The target was a head decoration protein, a type of protein that sits on the outside of a bacteriophage capsid. Its site combined an alanine-rich helical face with neighbouring loops rich in threonine and glycine and a little adjoining strand.

Target sequence: MQKVFNEGRHAAEFLLWEQGITYSRDNIVIVSGAGILKAGTVLGKITTGGKYKPSTATGSDGAQTAAAVLLYDVDATSADVKVAAITRGAEVNGKILAYDATVDDDAKKAAKAVQLAAVGIIVR

Starting binder sequence: SQKFKEEVFKIALENRIAAAKIVADVRKRNAEGKEDEEEIDEELRIAMENLENMTRALKEAIELLNQ

Predicted starting complex, target first:
């Protein structure tokens, strides 16, 4: 059973503003094998199949492009997980975003901010 | 610092190059006609959207560098 009644509390850790819940959020699929992910994880979209995983600093599968920010904690270790994410029209607190292990310095994090800005998610 | 901005630019450029390679690969597979047409068409749409986003990201990185 899916519970959605605490979205604001999970998002309040990083979500500063959004244009509207129905506009700014999409249901997405986190790919099986992505592991345990915290709300606020910067996500990229895999070109083949259109599923999401933590956005890597480099790569060629498409997910190296940040495209969303995860709204809830998820465990995608052994299965795909359908979950809400911020995909546009929002401002987020950059101090509490979560990044893939490959995004391990300030320049790589700034590059993620630039990528997110390109889809309408402003990192503050 | 200028070095920081240059590193952000380098990453954005690499990501835009990678996005372009994905589009080229999907177009090649599409032209070969051996895969499910609906699946390859959706993959191409996603790849093109990613390339557009990375092109915008690169432009923003250039603007940052010029500040």
């Amino acid at each position: 059973m899916q519970k959605v009644f605490n979205e604001g509390r999970h998002a309040a850790e990083f979500l500063l503003w959004e244009q509207g819940i129905t506009y700014s959020r999409d249901n997405i699929v986190i790919v099986s094998g992505a592991g345990i992910l915290k709300a606020g994880t910067v996500l990229g979209k895999i070109t083949t199949g259109g599923k999401y995983k933590p956005s890597t600093a480099t790569g060629s599968d498409g997910a190296q492009t940040a495209a969303a920010v995860l709204l809830y904690d998820v465990d995608a270790t052994s299965a795909d997980v359908k979950v809400a994410a911020i995909t546009r029209g929002a401002e987020v607190n950059g101090k509490i975003l979560a990044y893939d292990a490959t995004v391990d310095d300030d320049a790589k994090k700034a590059a993620k901010a630039v990528q997110l800005a390109a889809v309408g998610i402003i990192v503050r | 610092s200028q070095k920081f901005k240059e590193e952000v630019f380098k990453i954005a450029l690499e990501n835009r190059i990678a996005a372009a390679k994905i589009v080229a690969d999907v177009r090649k597979r599409n032209a070969e006609g051996k895969e499910d047409e609906e699946e390859i068409d959706e993959e191409l749409r996603i790849a093109m959207e990613n390339l557009e986003n990375m092109t915008r990201a690169l432009k923003e990185a250039i603007e940052l560098l010029n500040q």

Nothing here was measured experimentally: all structures and binding effects were computed predictions.

The binder was a 67-residue minibinder with two helices. On the first, Phe4, Glu7, Val8 and Ile11 met the target helix around Ala107, while Ile22 reached the loops. On the second, Glu43, Ile46 and Asn50 faced the target's strand and loops, and Asn53, Met54, Arg56 and Ala57 lay along target residues 114 to 119. Each round altered the template, meaning the best design so far, and was compared with it.

In the first round, changing Ile11 to Trp was predicted to weaken binding. Ile11 had rested against target Lys108 and Ala111, and the variant could not be placed reliably on the target. An indole was probably too bulky for that spot, and the template was kept.

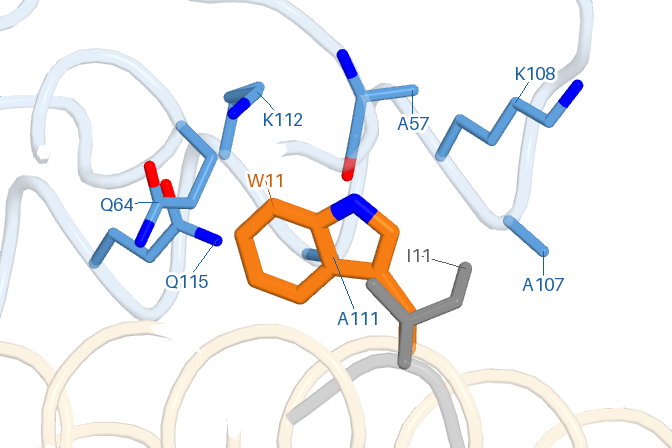
Ile11 to Trp, laid onto the template's pose near target Lys108 and Ala111, with the old side chain gray, the new one orange and target residues blue. Dashes in these pictures mark polar contacts in a single prediction; some don't hold up in repeat predictions, and the text doesn't count them.

Variant Glu60 to Leu gave a large gain in predicted affinity. The glutamate had only grazed target Val114, whereas leucine packed against Val114, Ala117 and Ala118. That nonpolar patch presumably suited a hydrocarbon better than a carboxylate, which is costly to strip of water. Leu60 entered the template.

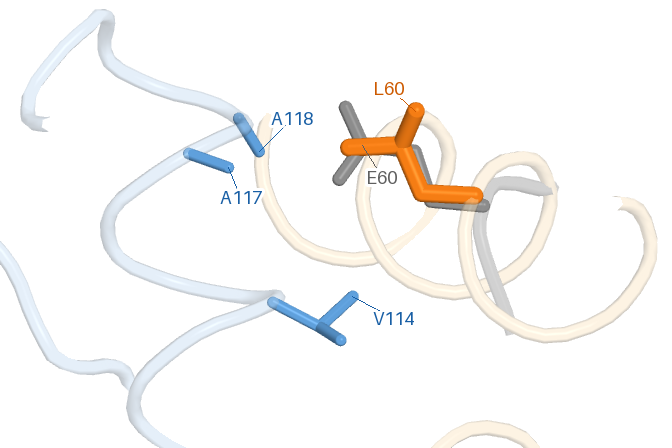
Glu60 to Leu, with target Val114, Ala117 and Ala118.

Under Glu43 to Asp, the computed affinity hardly moved. Glutamate had touched target Thr47 and Thr48 and hydrogen-bonded to the latter. The shorter aspartate stayed against Thr48 and bonded to the Gly49 backbone instead, apparently an even trade. Glu43 stayed.

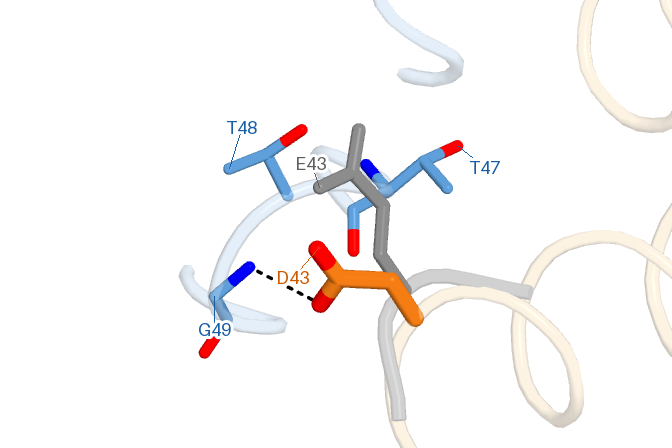
Glu43 to Asp, beside target Thr47, Thr48 and Gly49.

Predicted binding, given Asn53 to Glu, dropped sharply. The asparagine had lain against target Val119, and the variant had no dependable pose. A charge beside that nonpolar side chain may have been the trouble, and the substitution was discarded.

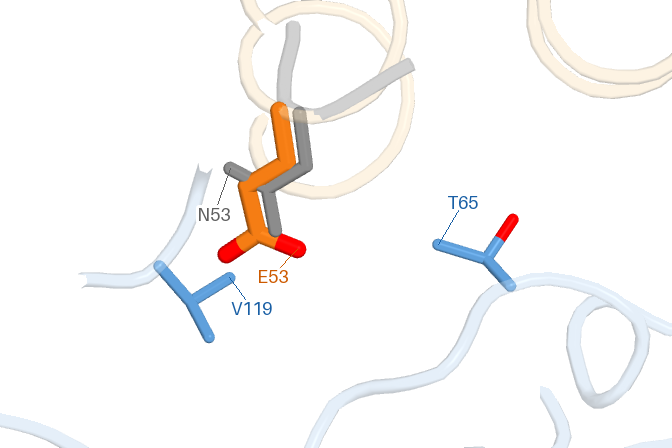
Asn53 to Glu, with target Thr65 and Val119.

Together, Ile22 to Ser, Glu43 to Lys and Met54 to Ala greatly reduced modelled binding. Ser22 only brushed target Ser60, where isoleucine had packed, and Lys43 touched Thr48 without the hydrogen bond. Methionine had covered target Gln64, Thr65 and Gln115, but alanine scarcely reached Thr65. With three spots thinned at once, no single substitution could be blamed, and none was kept.

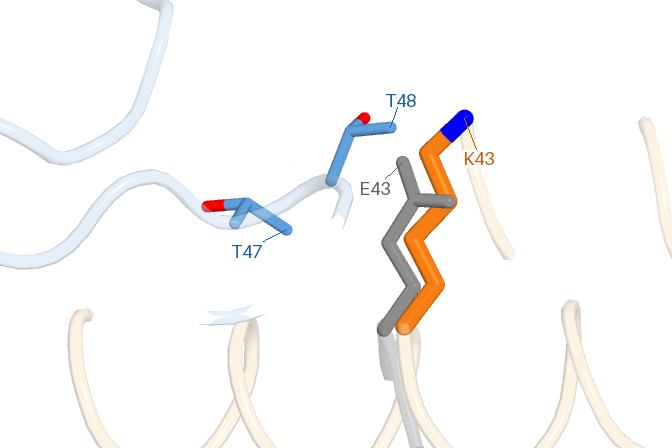
Glu43 to Lys, with target Thr47 and Thr48.

The next round changed Ala57 to Thr, and the predicted outcome was a steep decline. Both residues sat against target Val114 and Gln115, so those contacts did not explain it. Perhaps the helices approached too closely here for a beta-branched side chain, which also favours a helix less than alanine does. Ala57 remained.

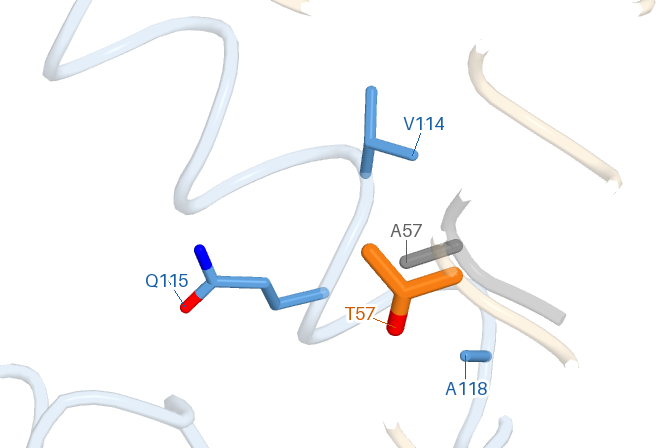
Ala57 to Thr, with target Val114, Gln115 and Ala118.

Changing Arg56 to Met was expected to make binding weaker. Methionine still touched target Ala118 but lacked arginine's hydrogen bond to its backbone. Binder Leu60 also came away from target Val114, and binder Asn50 lost its bond to target Gly62, so the cost may not have been local. The template stood.

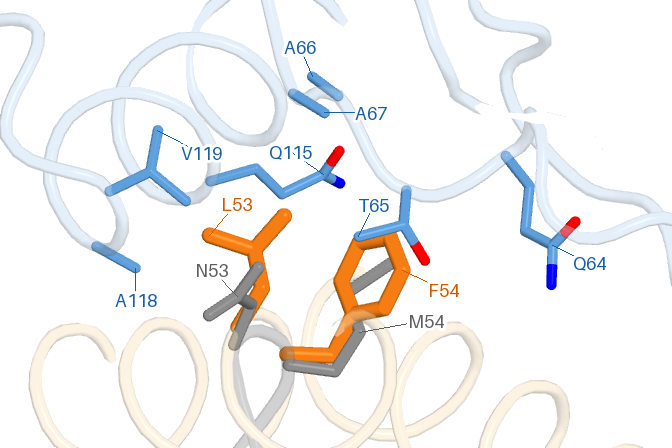
Arg56 to Met, beside target Ala118.

The variant combining Ile11 to Val, Asn53 to Leu and Met54 to Phe showed a large loss in computed affinity. The original residues had met the target around Ala111, Val119 and Gln115, respectively. No trustworthy pose emerged, leaving the three effects inseparable, and all were dropped.

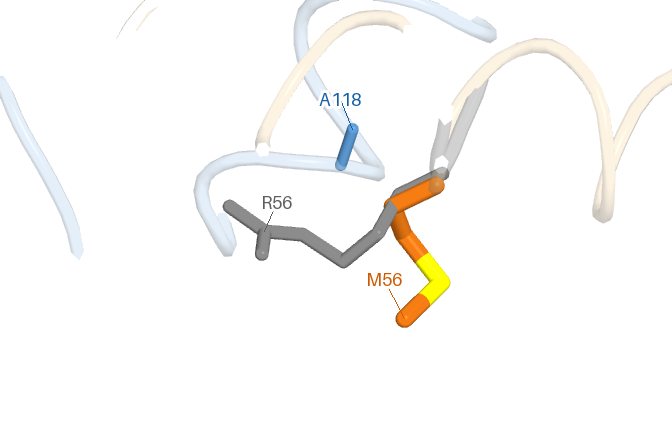
Met54 to Phe and Asn53 to Leu, laid onto the template's pose near target Thr65, Gln115 and Val119.

Under Ala12 to Val, the predicted affinity moved upward. This first-helix alanine had made no steady contact, whereas valine reached target Ala111 and Val114, plausibly filling a small nonpolar gap. Binder Val8 also picked up target Ala110 and Ala111, and binder Asn15 bonded to the backbone of target Ala57. Val12 joined Leu60 in the template.

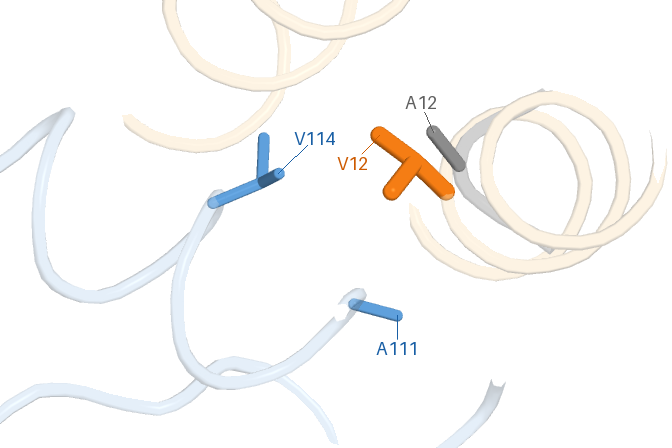
Ala12 to Val, with target Ala111 and Val114.

Modelled binding, given Glu7 to Lys, stayed about level. Either side chain leaned on target Ala107, suggesting that the contact used the hydrocarbon stem they share and cared little about the charge at the tip. Glu7 was retained.

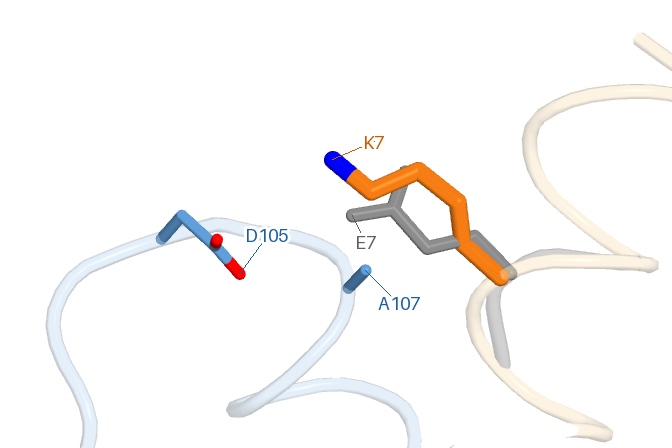
Glu7 to Lys, with target Asp105 and Ala107.

In this binder, Met54 to Gln did not appreciably alter predicted binding. Glutamine preserved the packing against target Thr65 and Gln115 and added hydrogen bonds to Thr65 and the Gln64 backbone. Those bonds may only have repaid the cost of taking an amide out of water. The template was unchanged.

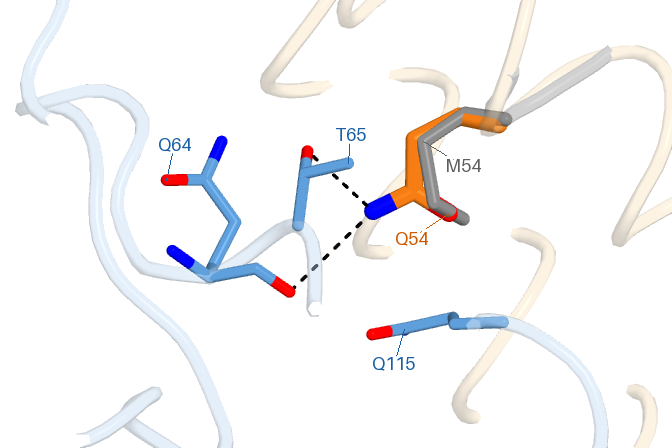
Met54 to Gln, with target Gln64, Thr65 and Gln115.

Ala18 to Ser came next, with essentially no change in computed binding. From the first helix, alanine had skimmed target Gly59 and Gln64, and serine hydrogen-bonded to the Gly59 backbone. Water could probably supply as good a bond, and the substitution was not carried forward.

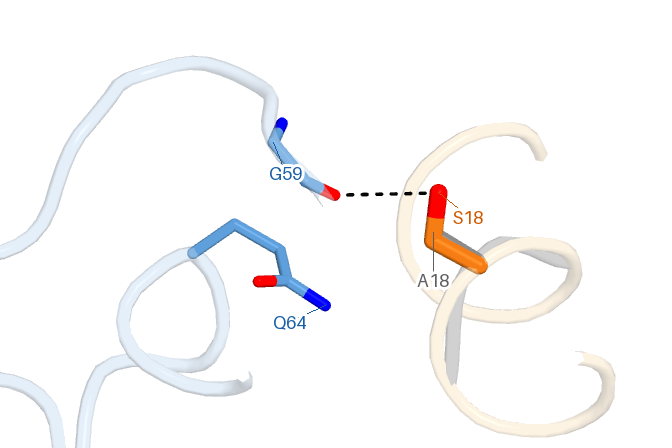
Ala18 to Ser, with target Gly59 and Gln64.

Introducing Glu43 to Asp, now alongside Val12, was predicted to make little difference. Aspartate held contact with both target Thr47 and Thr48 and again exchanged the Thr48 hydrogen bond for one to the Gly49 backbone. The loop seemed to accept either acid, and Glu43 stayed.

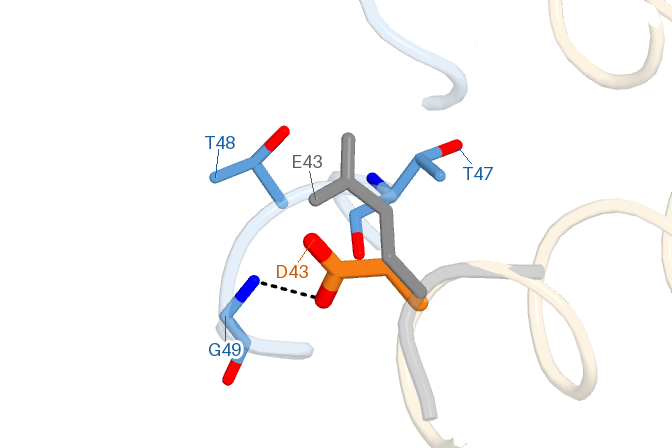
Glu43 to Asp, with target Thr47, Thr48 and Gly49.

The variant carrying Phe4 to Tyr, Met54 to Leu and Leu60 to His lost a great deal of predicted affinity. Each position kept its target partners: Asp106, Ala107 and Ala110 for residue 4, Thr65 and Gln115 for 54, and Ala117 and Ala118 for 60. The contacts therefore offered no explanation. A polar histidine might suit the alanine patch poorly, but it was not tested alone. The set was rejected.

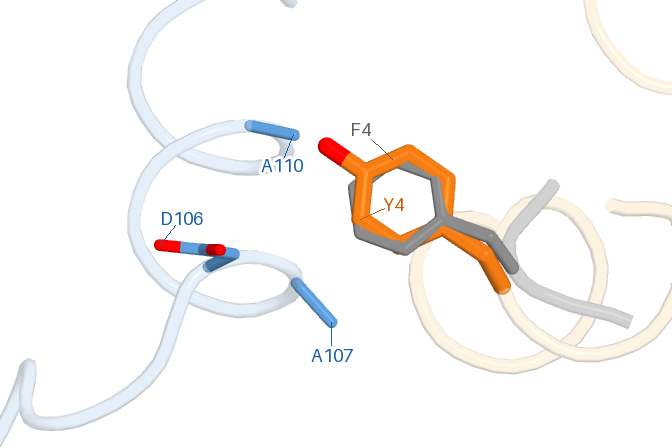
Phe4 to Tyr, with target Asp106, Ala107 and Ala110.

Under Phe4 to Leu, Ile46 to Trp and Met54 to Ala, the computed affinity rose. Ile46 had touched only target Lys45, while tryptophan spread across Lys45, Thr47, Gly49 and Gly50. Binder Glu49 gained a salt bridge to Lys45, and the like charge of binder Arg45 was no longer near that lysine. Meanwhile Leu4 retained only target Ala107, and Ala54 gave up Gln115 and nearly all contact with Thr65. The gains around Trp46 plausibly outweighed those losses, though no variant isolated it. All three substitutions entered the template.

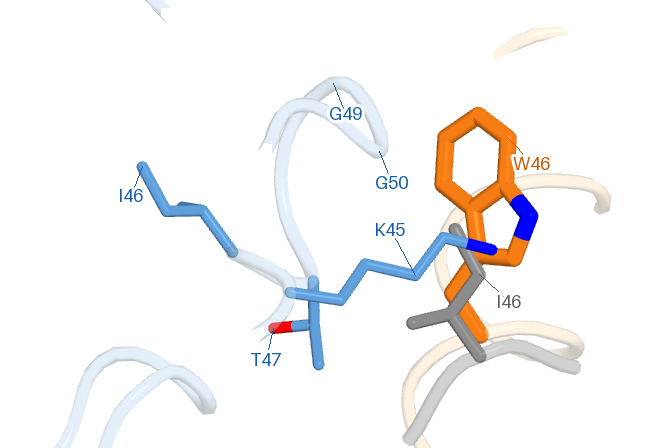
Ile46 to Trp, with target Lys45, Thr47, Gly49 and Gly50.

Predicted binding, given Ile11 to Arg, fell steeply. Isoleucine had nestled against target Ala107, Lys108 and Ala111, and the variant found no convincing placement. As with tryptophan, a larger side chain probably did not fit, and this one also brought positive charge toward Lys108. Ile11 was kept.

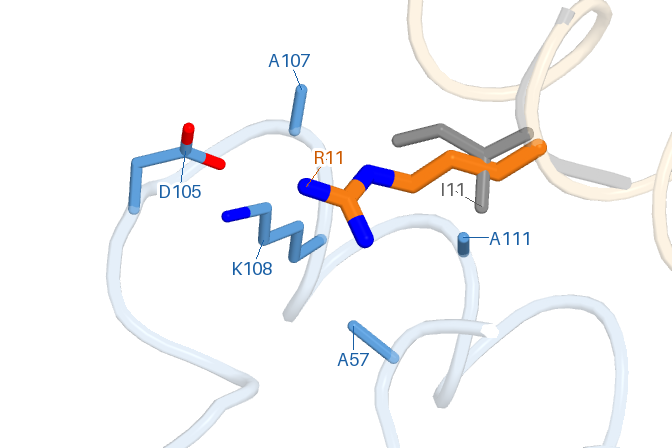
Ile11 to Arg, laid onto the template's pose near target Ala107, Lys108 and Ala111.

In this binder, Arg56 to Leu left modelled binding about the same, and it was not adopted. Leucine stayed against target Ala118 without the backbone hydrogen bond. That bond was thus apparently dispensable here, and methionine's earlier decline may have reflected its greater flexibility or the different template.

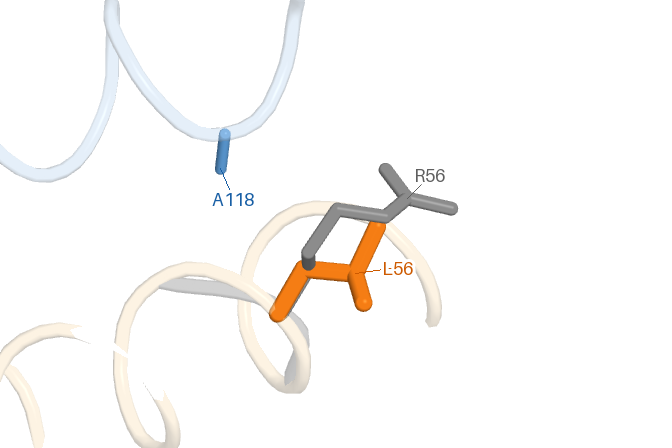
Arg56 to Leu, beside target Ala118.

The best design overall carried Phe4 to Leu, Ala12 to Val, Ile46 to Trp, Met54 to Ala and Glu60 to Leu. Its interface was modelled with confidence, and its predicted binding was far better than that of the start.

Final binder sequence: SQKLKEEVFKIVLENRIAAAKIVADVRKRNAEGKEDEEEIDEELRWAMENLENATRALKLAIELLNQ

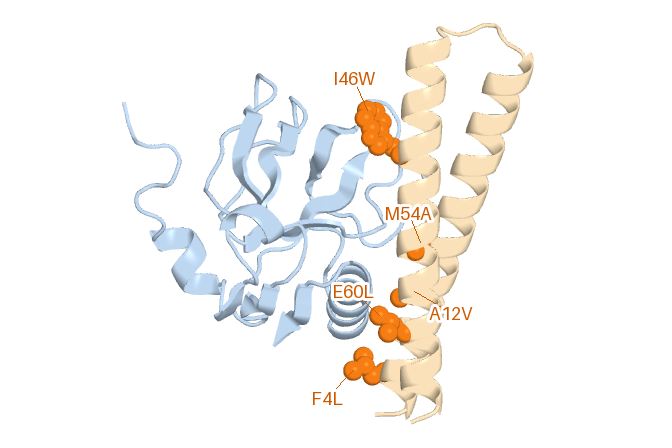
The whole final complex, with the target pale blue, the binder pale orange and the side chains that differ from the start as orange spheres.

Against the target's helical face, the predictions favoured compact aliphatic side chains: binder Val8, Ile11 and Val12 around target Ala107 and Ala111, a small Ala57 against target Val114 and Gln115, and Leu60 over target Ala117 and Ala118. At the strand and loops, they favoured a set that included a broad Trp46 and a Glu49 paired with target Lys45, while binder Asn15, Asn50 and either acid at 43 supplied hydrogen bonds. Extra hydrogen bonds from positions 18 and 54 brought no predicted benefit, and position 7 accepted either charge. The substitutions they argued against were bulky or charged residues at 11, glutamate at 53 or 60, methionine at 56 and threonine at 57.